# Editing a nanobody against an Hsp90 ATPase activator homolog

The target was the bacterial Activator of Hsp90 ATPase homolog 1-like protein.

Target sequence: MTQEINKTVTISSPVSRVWEVLTNPELIKRWMLDTEINVTTDWQIGSSIIFKGSLEWTDFENKGTILQFEPEKIFQYNYWSTLSGLSDIPGNYIIVGFVLRPIAKQTALTLTLSNITDEITYKHLDFYWTVTLDVFKKLCES

Starting nanobody, numbered sequentially along its chain: DVQLQASGGGSVQAGGSLRLSCVASQNIASFYILGWYRQVPGSQRERVALIILNVIKYAGSVEGRFTISRDNAKNSIYLQMNNLKPEDSAVYYCRAKNFNDYWGQGTQVTVSS

Structure prediction before any mutation:
Amino acid sequence: MTQEINKTVTISSPVSRVWEVLTNPELIKRWMLDTEINVTTDWQIGSSIIFKGSLEWTDFENKGTILQFEPEKIFQYNYWSTLSGLSDIPGNYIIVGFVLRPIAKQTALTLTLSNITDEITYKHLDFYWTVTLDVFKKLCES
Amino acid sequence: DVQLQASGGGSVQAGGSLRLSCVASQNIASFYILGWYRQVPGSQRERVALIILNVIKYAGSVEGRFTISRDNAKNSIYLQMNNLKPEDSAVYYCRAKNFNDYWGQGTQVTVSS
Repeated sequence: MTQEINKTVTISSPVSRVWEVLTNPELIKRWMLDTEINVTTDWQIGSSIIFKGSLEWTDFENKGTILQFEPEKIFQYNYWSTLSGLSDIPGNYIIVGFVLRPIAKQTALTLTLSNITDEITYKHLDFYWTVTLDVFKKLCES
Repeated sequence: DVQLQASGGGSVQAGGSLRLSCVASQNIASFYILGWYRQVPGSQRERVALIILNVIKYAGSVEGRFTISRDNAKNSIYLQMNNLKPEDSAVYYCRAKNFNDYWGQGTQVTVSS
């Protein structure tokens, strides 16, 4: 059985604002982690995307590839984390996807995560994204 | 709200062993930091052993002697302490952190020479 996560939030903000908060590295620092996180990418399909941060002074890296990038519509990437406890091979990459759909003056954002291979990671990501999507929504609406 | 109850401390002679336990009142599977810290009076609390997602880190002074583990079914975190030294004497605190940060009440470890 595949372990997948699906979450949808409705954000009282235009799709252009939601997209900006999702893809602007300076705004990403405000919602993705409670410590500093740095994003490096060319923001195009096939480019690398690398998130670097620190947890309890342990440096970590989530690295992967942009799989889909359609402004104000779809942002999808995969990644492997140095904190995963797994070897860096293609089968151990998690896929993260954001789909935006405008609804009148609001935006519906659907987050999907797939290829999650262990229970600890699944439980962490499920909780993490529940809280993080709420932080993201509030930032978009501010 | 999560309560953490630390236990297993005591007095032991140098070279001895102790096993610390920390029981959480709720599921620990979602926490991204689980760990043990220690503090002697007048000093800052220092990291001893951490589980950070799926990676384990030890302070250099305890590596090879201490082992951290978890049992999600029992909502518990453990610290097996072997070959104890007098400088390991401290109050040991367990920690569980996600967006919230929870600490146990501490358990005293005293190692005599």

All structures and binding effects here were predicted by a model, so experiments might show something different.

## S to T at position 30

Predicted binding after S to T at position 30, in the binder's CDR1, was better than that of the starting design. Both side chains rested against target F127. Threonine adds a methyl group, which may have fitted the aromatic ring more snugly, although no new contact appeared. This mutant became the parent sequence.

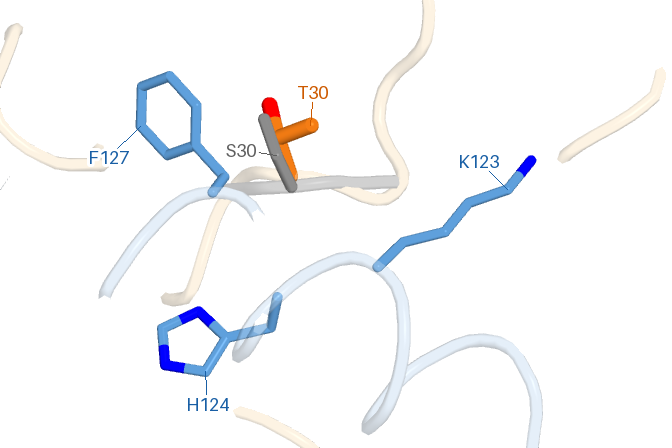
S to T at position 30, with the old side chain gray, the new one orange, and target K123, H124 and F127 blue. Here and below, any dashes link polar atoms that lie close in one sampled model; a bond that most other predictions lack is treated as absent in the text.

## Y to R at position 32

The mutant with Y to R at position 32, also in CDR1, was predicted to bind about as well as the parent sequence. Tyrosine had lain against target L55 and H124. Arginine kept L55, lost H124 and formed a salt bridge with target D34, so gain and loss may have cancelled. The edit was not kept.

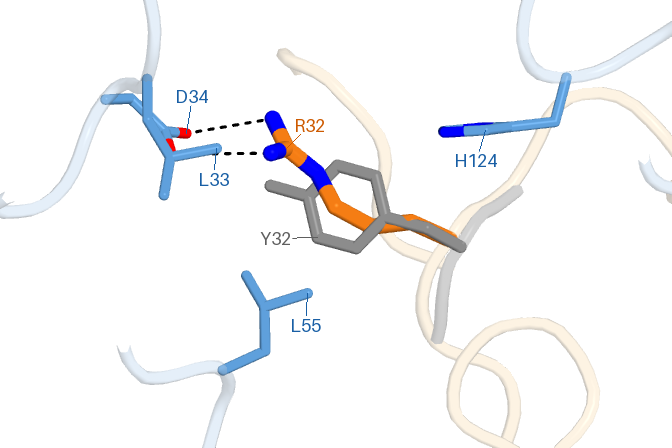
Y to R at position 32, with target L33, D34, L55 and H124.

## V to I at position 55

Per the model, V to I at position 55 in CDR2 probably did not alter affinity. Either residue touched L83 in a target loop, and the extra carbon of isoleucine found no new partner. Valine stayed.

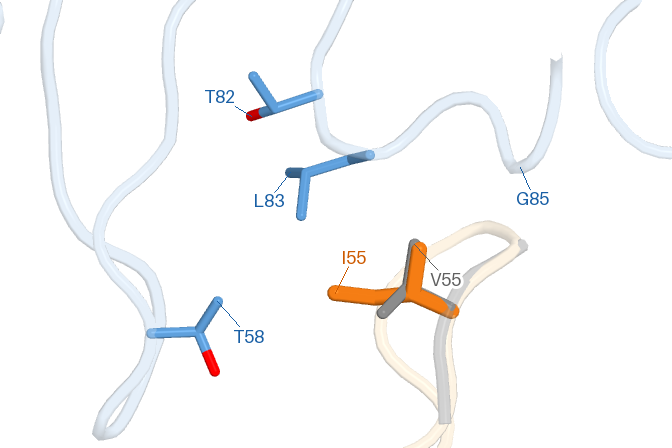
V to I at position 55, near target T58, T82, L83 and G85.

## T to M at position 30

Computed binding after T to M at position 30 was worse than that of the parent sequence. Methionine still met target F127, but binder F99 lost its contact with that ring. The long, flexible side chain may have disturbed a packing arrangement that compact threonine allowed. Threonine was retained.

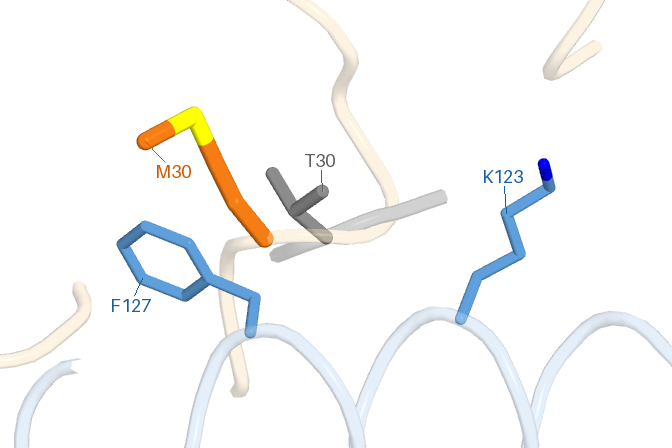
T to M at position 30, beside target K123 and F127.

## N to D at position 54

With N to D at position 54 in CDR2, the mutant was predicted to bind far worse. Asparagine had hydrogen-bonded to target T121 and the backbone of target S84, linking a helix and a loop. Aspartate lost these bonds, while keeping the backbone bond to target L83 and the packing against S84.

A new hydrogen bond to the backbone of target G85 and a salt bridge from binder R47 to target E56 did not compensate. The likely lesson was that similar shape is not enough: an amide can donate hydrogen bonds, whereas a charged carboxylate only accepts them. The edit was dropped.

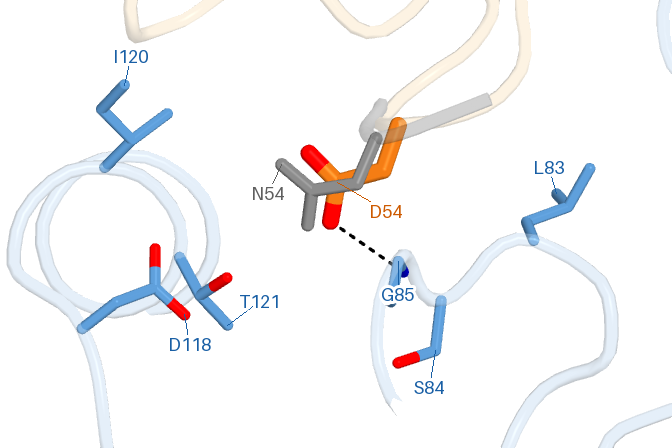
N to D at position 54, among target L83, S84, G85, D118, I120 and T121.

## Y to V at position 32

According to the model, Y to V at position 32 probably left affinity unchanged. Valine touched target H124 but no longer reached target L55, which suggested that the large tyrosine ring contributed little on balance. The parent sequence stood.

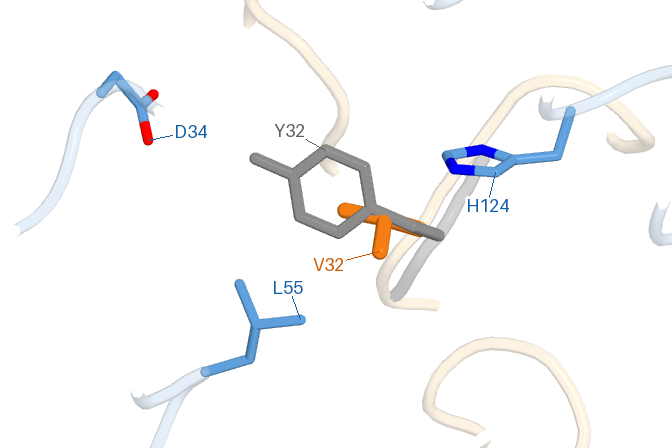
Y to V at position 32, with target D34, L55 and H124.

## L to Y at position 53

Modelled binding after L to Y at position 53 in CDR2 was on par with that of the parent sequence. Tyrosine kept leucine's contacts with target L83 and H124 and added target L55. The backbones of binder A29 and F31 gained hydrogen bonds to H124, and binder R47 formed a salt bridge with target E56.

However, binder Y32 lost its hold on L55 and H124. The new ring seemed to take over a neighbour's role, which may explain the lack of net gain. Leucine stayed.

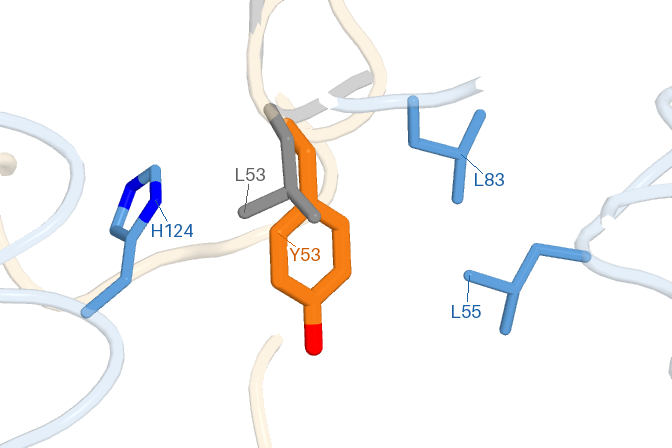
L to Y at position 53, with target L55, L83 and H124.

## Y to M at position 32

The mutant with Y to M at position 32 came out about the same in predicted binding. Methionine reproduced tyrosine's packing against target L55 and H124, so these contacts evidently needed no aromatic ring. The salt bridge from binder R47 to target E56 appeared again without clear benefit, and the edit was set aside.

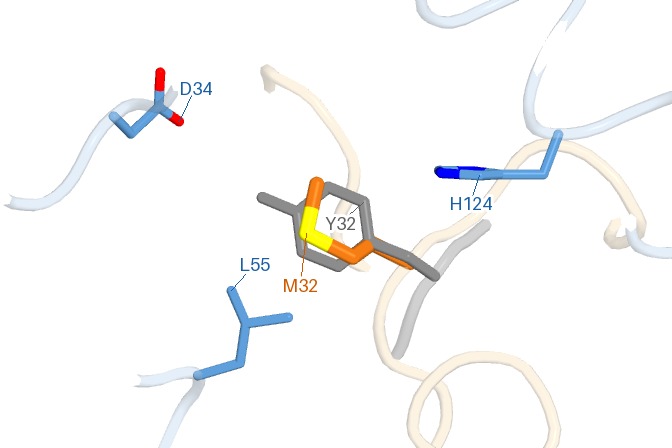
Y to M at position 32, near target D34, L55 and H124.

## A to Q at position 29

The model indicated that A to Q at position 29 in CDR1 probably had no effect on affinity. Like alanine, glutamine leaned on K123 in a target helix, and its amide made no hydrogen bond to the target. The parent sequence was unchanged.

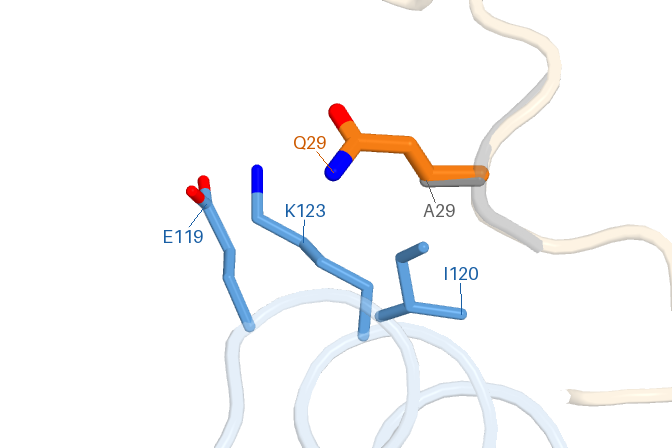
A to Q at position 29, beside target E119, I120 and K123.

## F to L at position 99

Predicted binding after F to L at position 99 in CDR3 was weaker than that of the parent sequence. Phenylalanine had covered a hydrophobic helical patch formed by target F127, Y128 and V131. Leucine reached only V131, so losing the aromatic partners was the probable cost. Phenylalanine was retained.

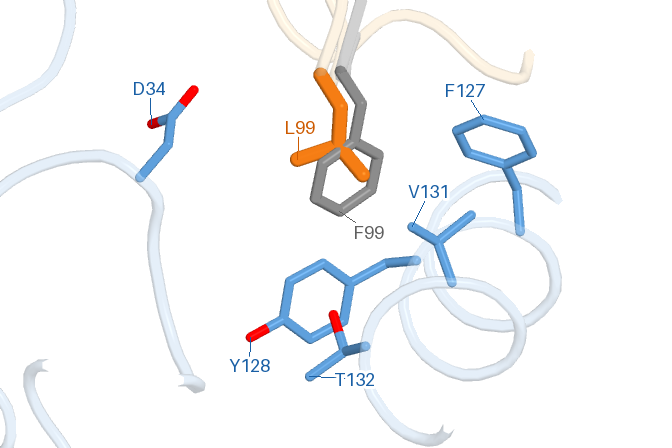
F to L at position 99, with target D34, F127, Y128, V131 and T132.

## Y to D at position 32

With Y to D at position 32, the mutant was predicted to bind the target better. Aspartate exchanged tyrosine's packing on target L55 and H124 for a hydrogen bond to H124, and binder framework residue N72 came to rest against target I120.

A carboxylate is a good acceptor for a histidine ring's NH. Arginine, valine and methionine had not made this bond, so it was a plausible source of the gain. This mutant, carrying T30 and D32, became the parent sequence.

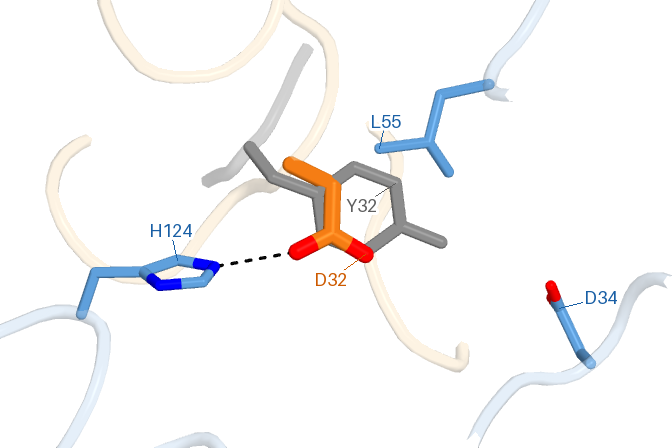
Y to D at position 32, with target D34, L55 and H124.

## D to G at position 32

Per the model, D to G at position 32 probably lowered affinity. Glycine only grazed target H124, and the hydrogen bond was gone. Binder N72 also parted from target I120, and binder R47 stopped packing against target E56. These losses fitted the idea that aspartate helped to seat the binder, and D32 was kept.

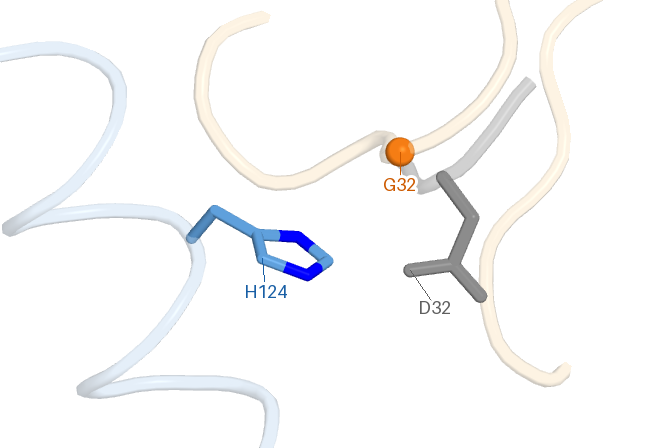
D to G at position 32, beside target H124.

## F to L at position 99, alongside D32

Computed binding after F to L at position 99 was worse than that of the parent sequence, which now carried D32. Leucine touched target D34 as well as V131, but again gave up target F127 and Y128. Contact with an acidic loop residue was apparently a poor substitute for packing among rings. The edit was discarded.

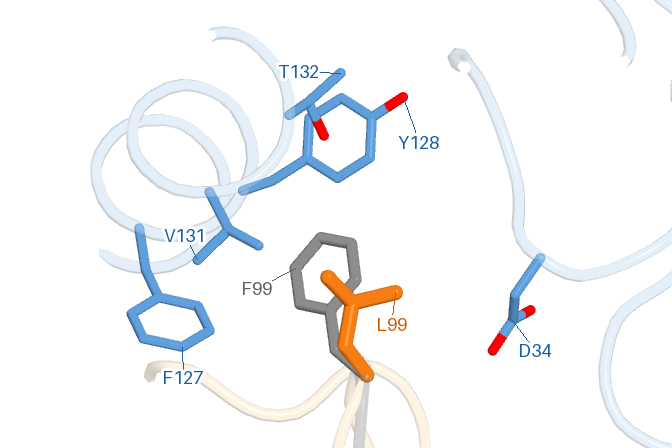
F to L at position 99 in the D32 binder, with target D34, F127, Y128, V131 and T132.

## F to W at position 99

The mutant with F to W at position 99 was expected to bind less well than the parent sequence. Tryptophan contacted target D34 and V131 and, like leucine, lost target F127 and Y128. Being aromatic was therefore not sufficient, and the patch seemed to suit the size and shape of phenylalanine, which stayed.

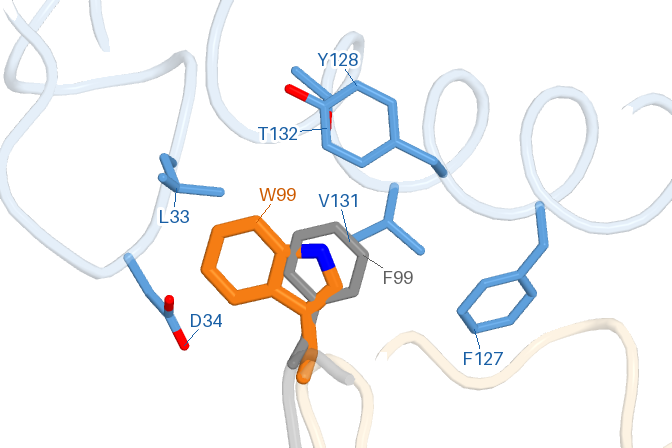
F to W at position 99, among target L33, D34, F127, Y128, V131 and T132.

## R to V at position 95

By the model's estimate, R to V at position 95 in CDR3 probably did not alter affinity. Arginine's salt bridge to target E56 vanished, and valine had no lasting contact with the target. Binder K97, however, switched its salt bridge from target D34 to E56, perhaps covering the loss. Binder A59 also gained contact with target W57, while binder I52 left target T58. The edit was not carried forward.

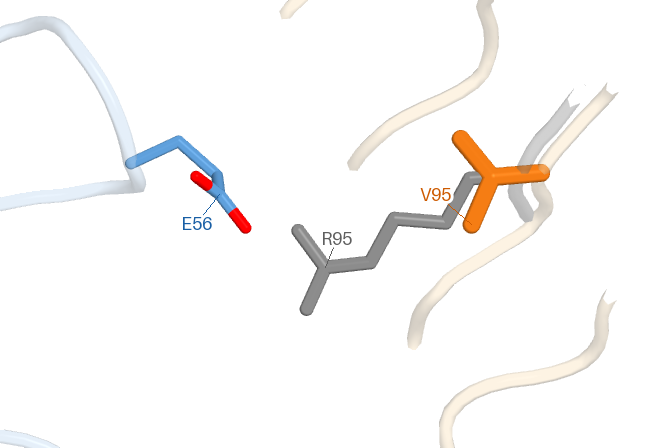
R to V at position 95, with target E56.

## A to W at position 29

Predicted binding after A to W at position 29 was better than that of the parent sequence. Tryptophan lay against target K123, as alanine had, while binder N98 lost contact with target F127. The contacts alone did not explain the gain. Possibly the broad indole ring covered the lysine side chain better than alanine or glutamine could. W29 joined the parent sequence.

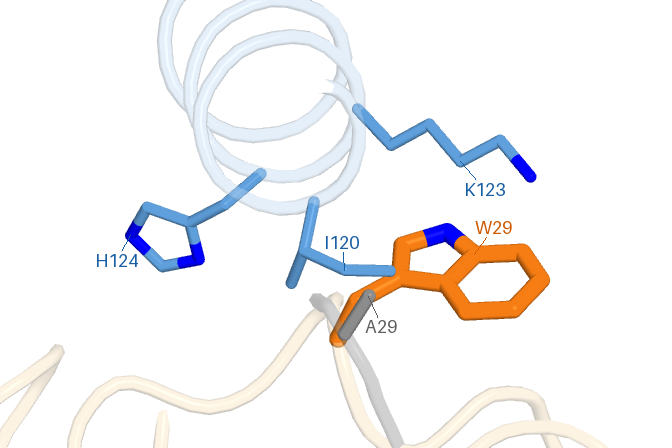
A to W at position 29, near target I120, K123 and H124.

## F to V at position 31

With F to V at position 31 in CDR1, the mutant was predicted to bind worse. Both residues merely brushed target H124, and binder N98 regained its contact with target F127, so the interface offered no clear reason. Phenylalanine may have supported the shape of CDR1 from within the nanobody. It was retained.

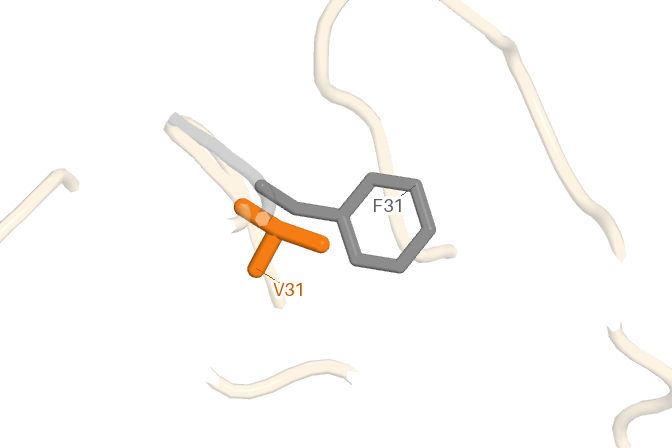
F to V at position 31, with no target residue near enough to be drawn.

## The final design

The best design combined S to T at position 30, Y to D at position 32 and A to W at position 29, all in CDR1. Its predicted binding was far better than that of the starting nanobody, and its interface was modelled with confidence.

Final sequence: DVQLQASGGGSVQAGGSLRLSCVASQNIWTFDILGWYRQVPGSQRERVALIILNVIKYAGSVEGRFTISRDNAKNSIYLQMNNLKPEDSAVYYCRAKNFNDYWGQGTQVTVSS

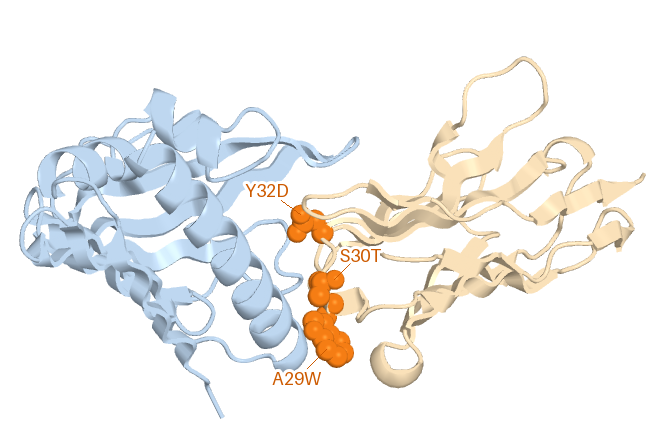
The whole final complex, with the target pale blue, the binder pale orange and the side chains that differ from the start as orange spheres.

## What this target wants from a binder

In CDR1, the predictions favored a broad aromatic residue at position 29 against target K123, compact threonine at 30 against target F127, and aspartate at 32 to hydrogen-bond with target H124. Elsewhere they favored the amide of N54, bonded to target S84 and T121, and the phenyl ring of F99, set against target F127, Y128 and V131.

Hydrophobic binder residues I52, L53 and V55 gathered around target L83, while binder Y37, R47 and R95 gave target E56 polar and charged partners. Of these, positions 53, 55 and 95 tolerated the edits tried, and the others were not tested.

The predictions argued most strongly against aspartate at binder position 54. They also disfavored leucine or tryptophan at 99, methionine at 30, glycine in place of D32, and valine at 31, even though that position scarcely met the target.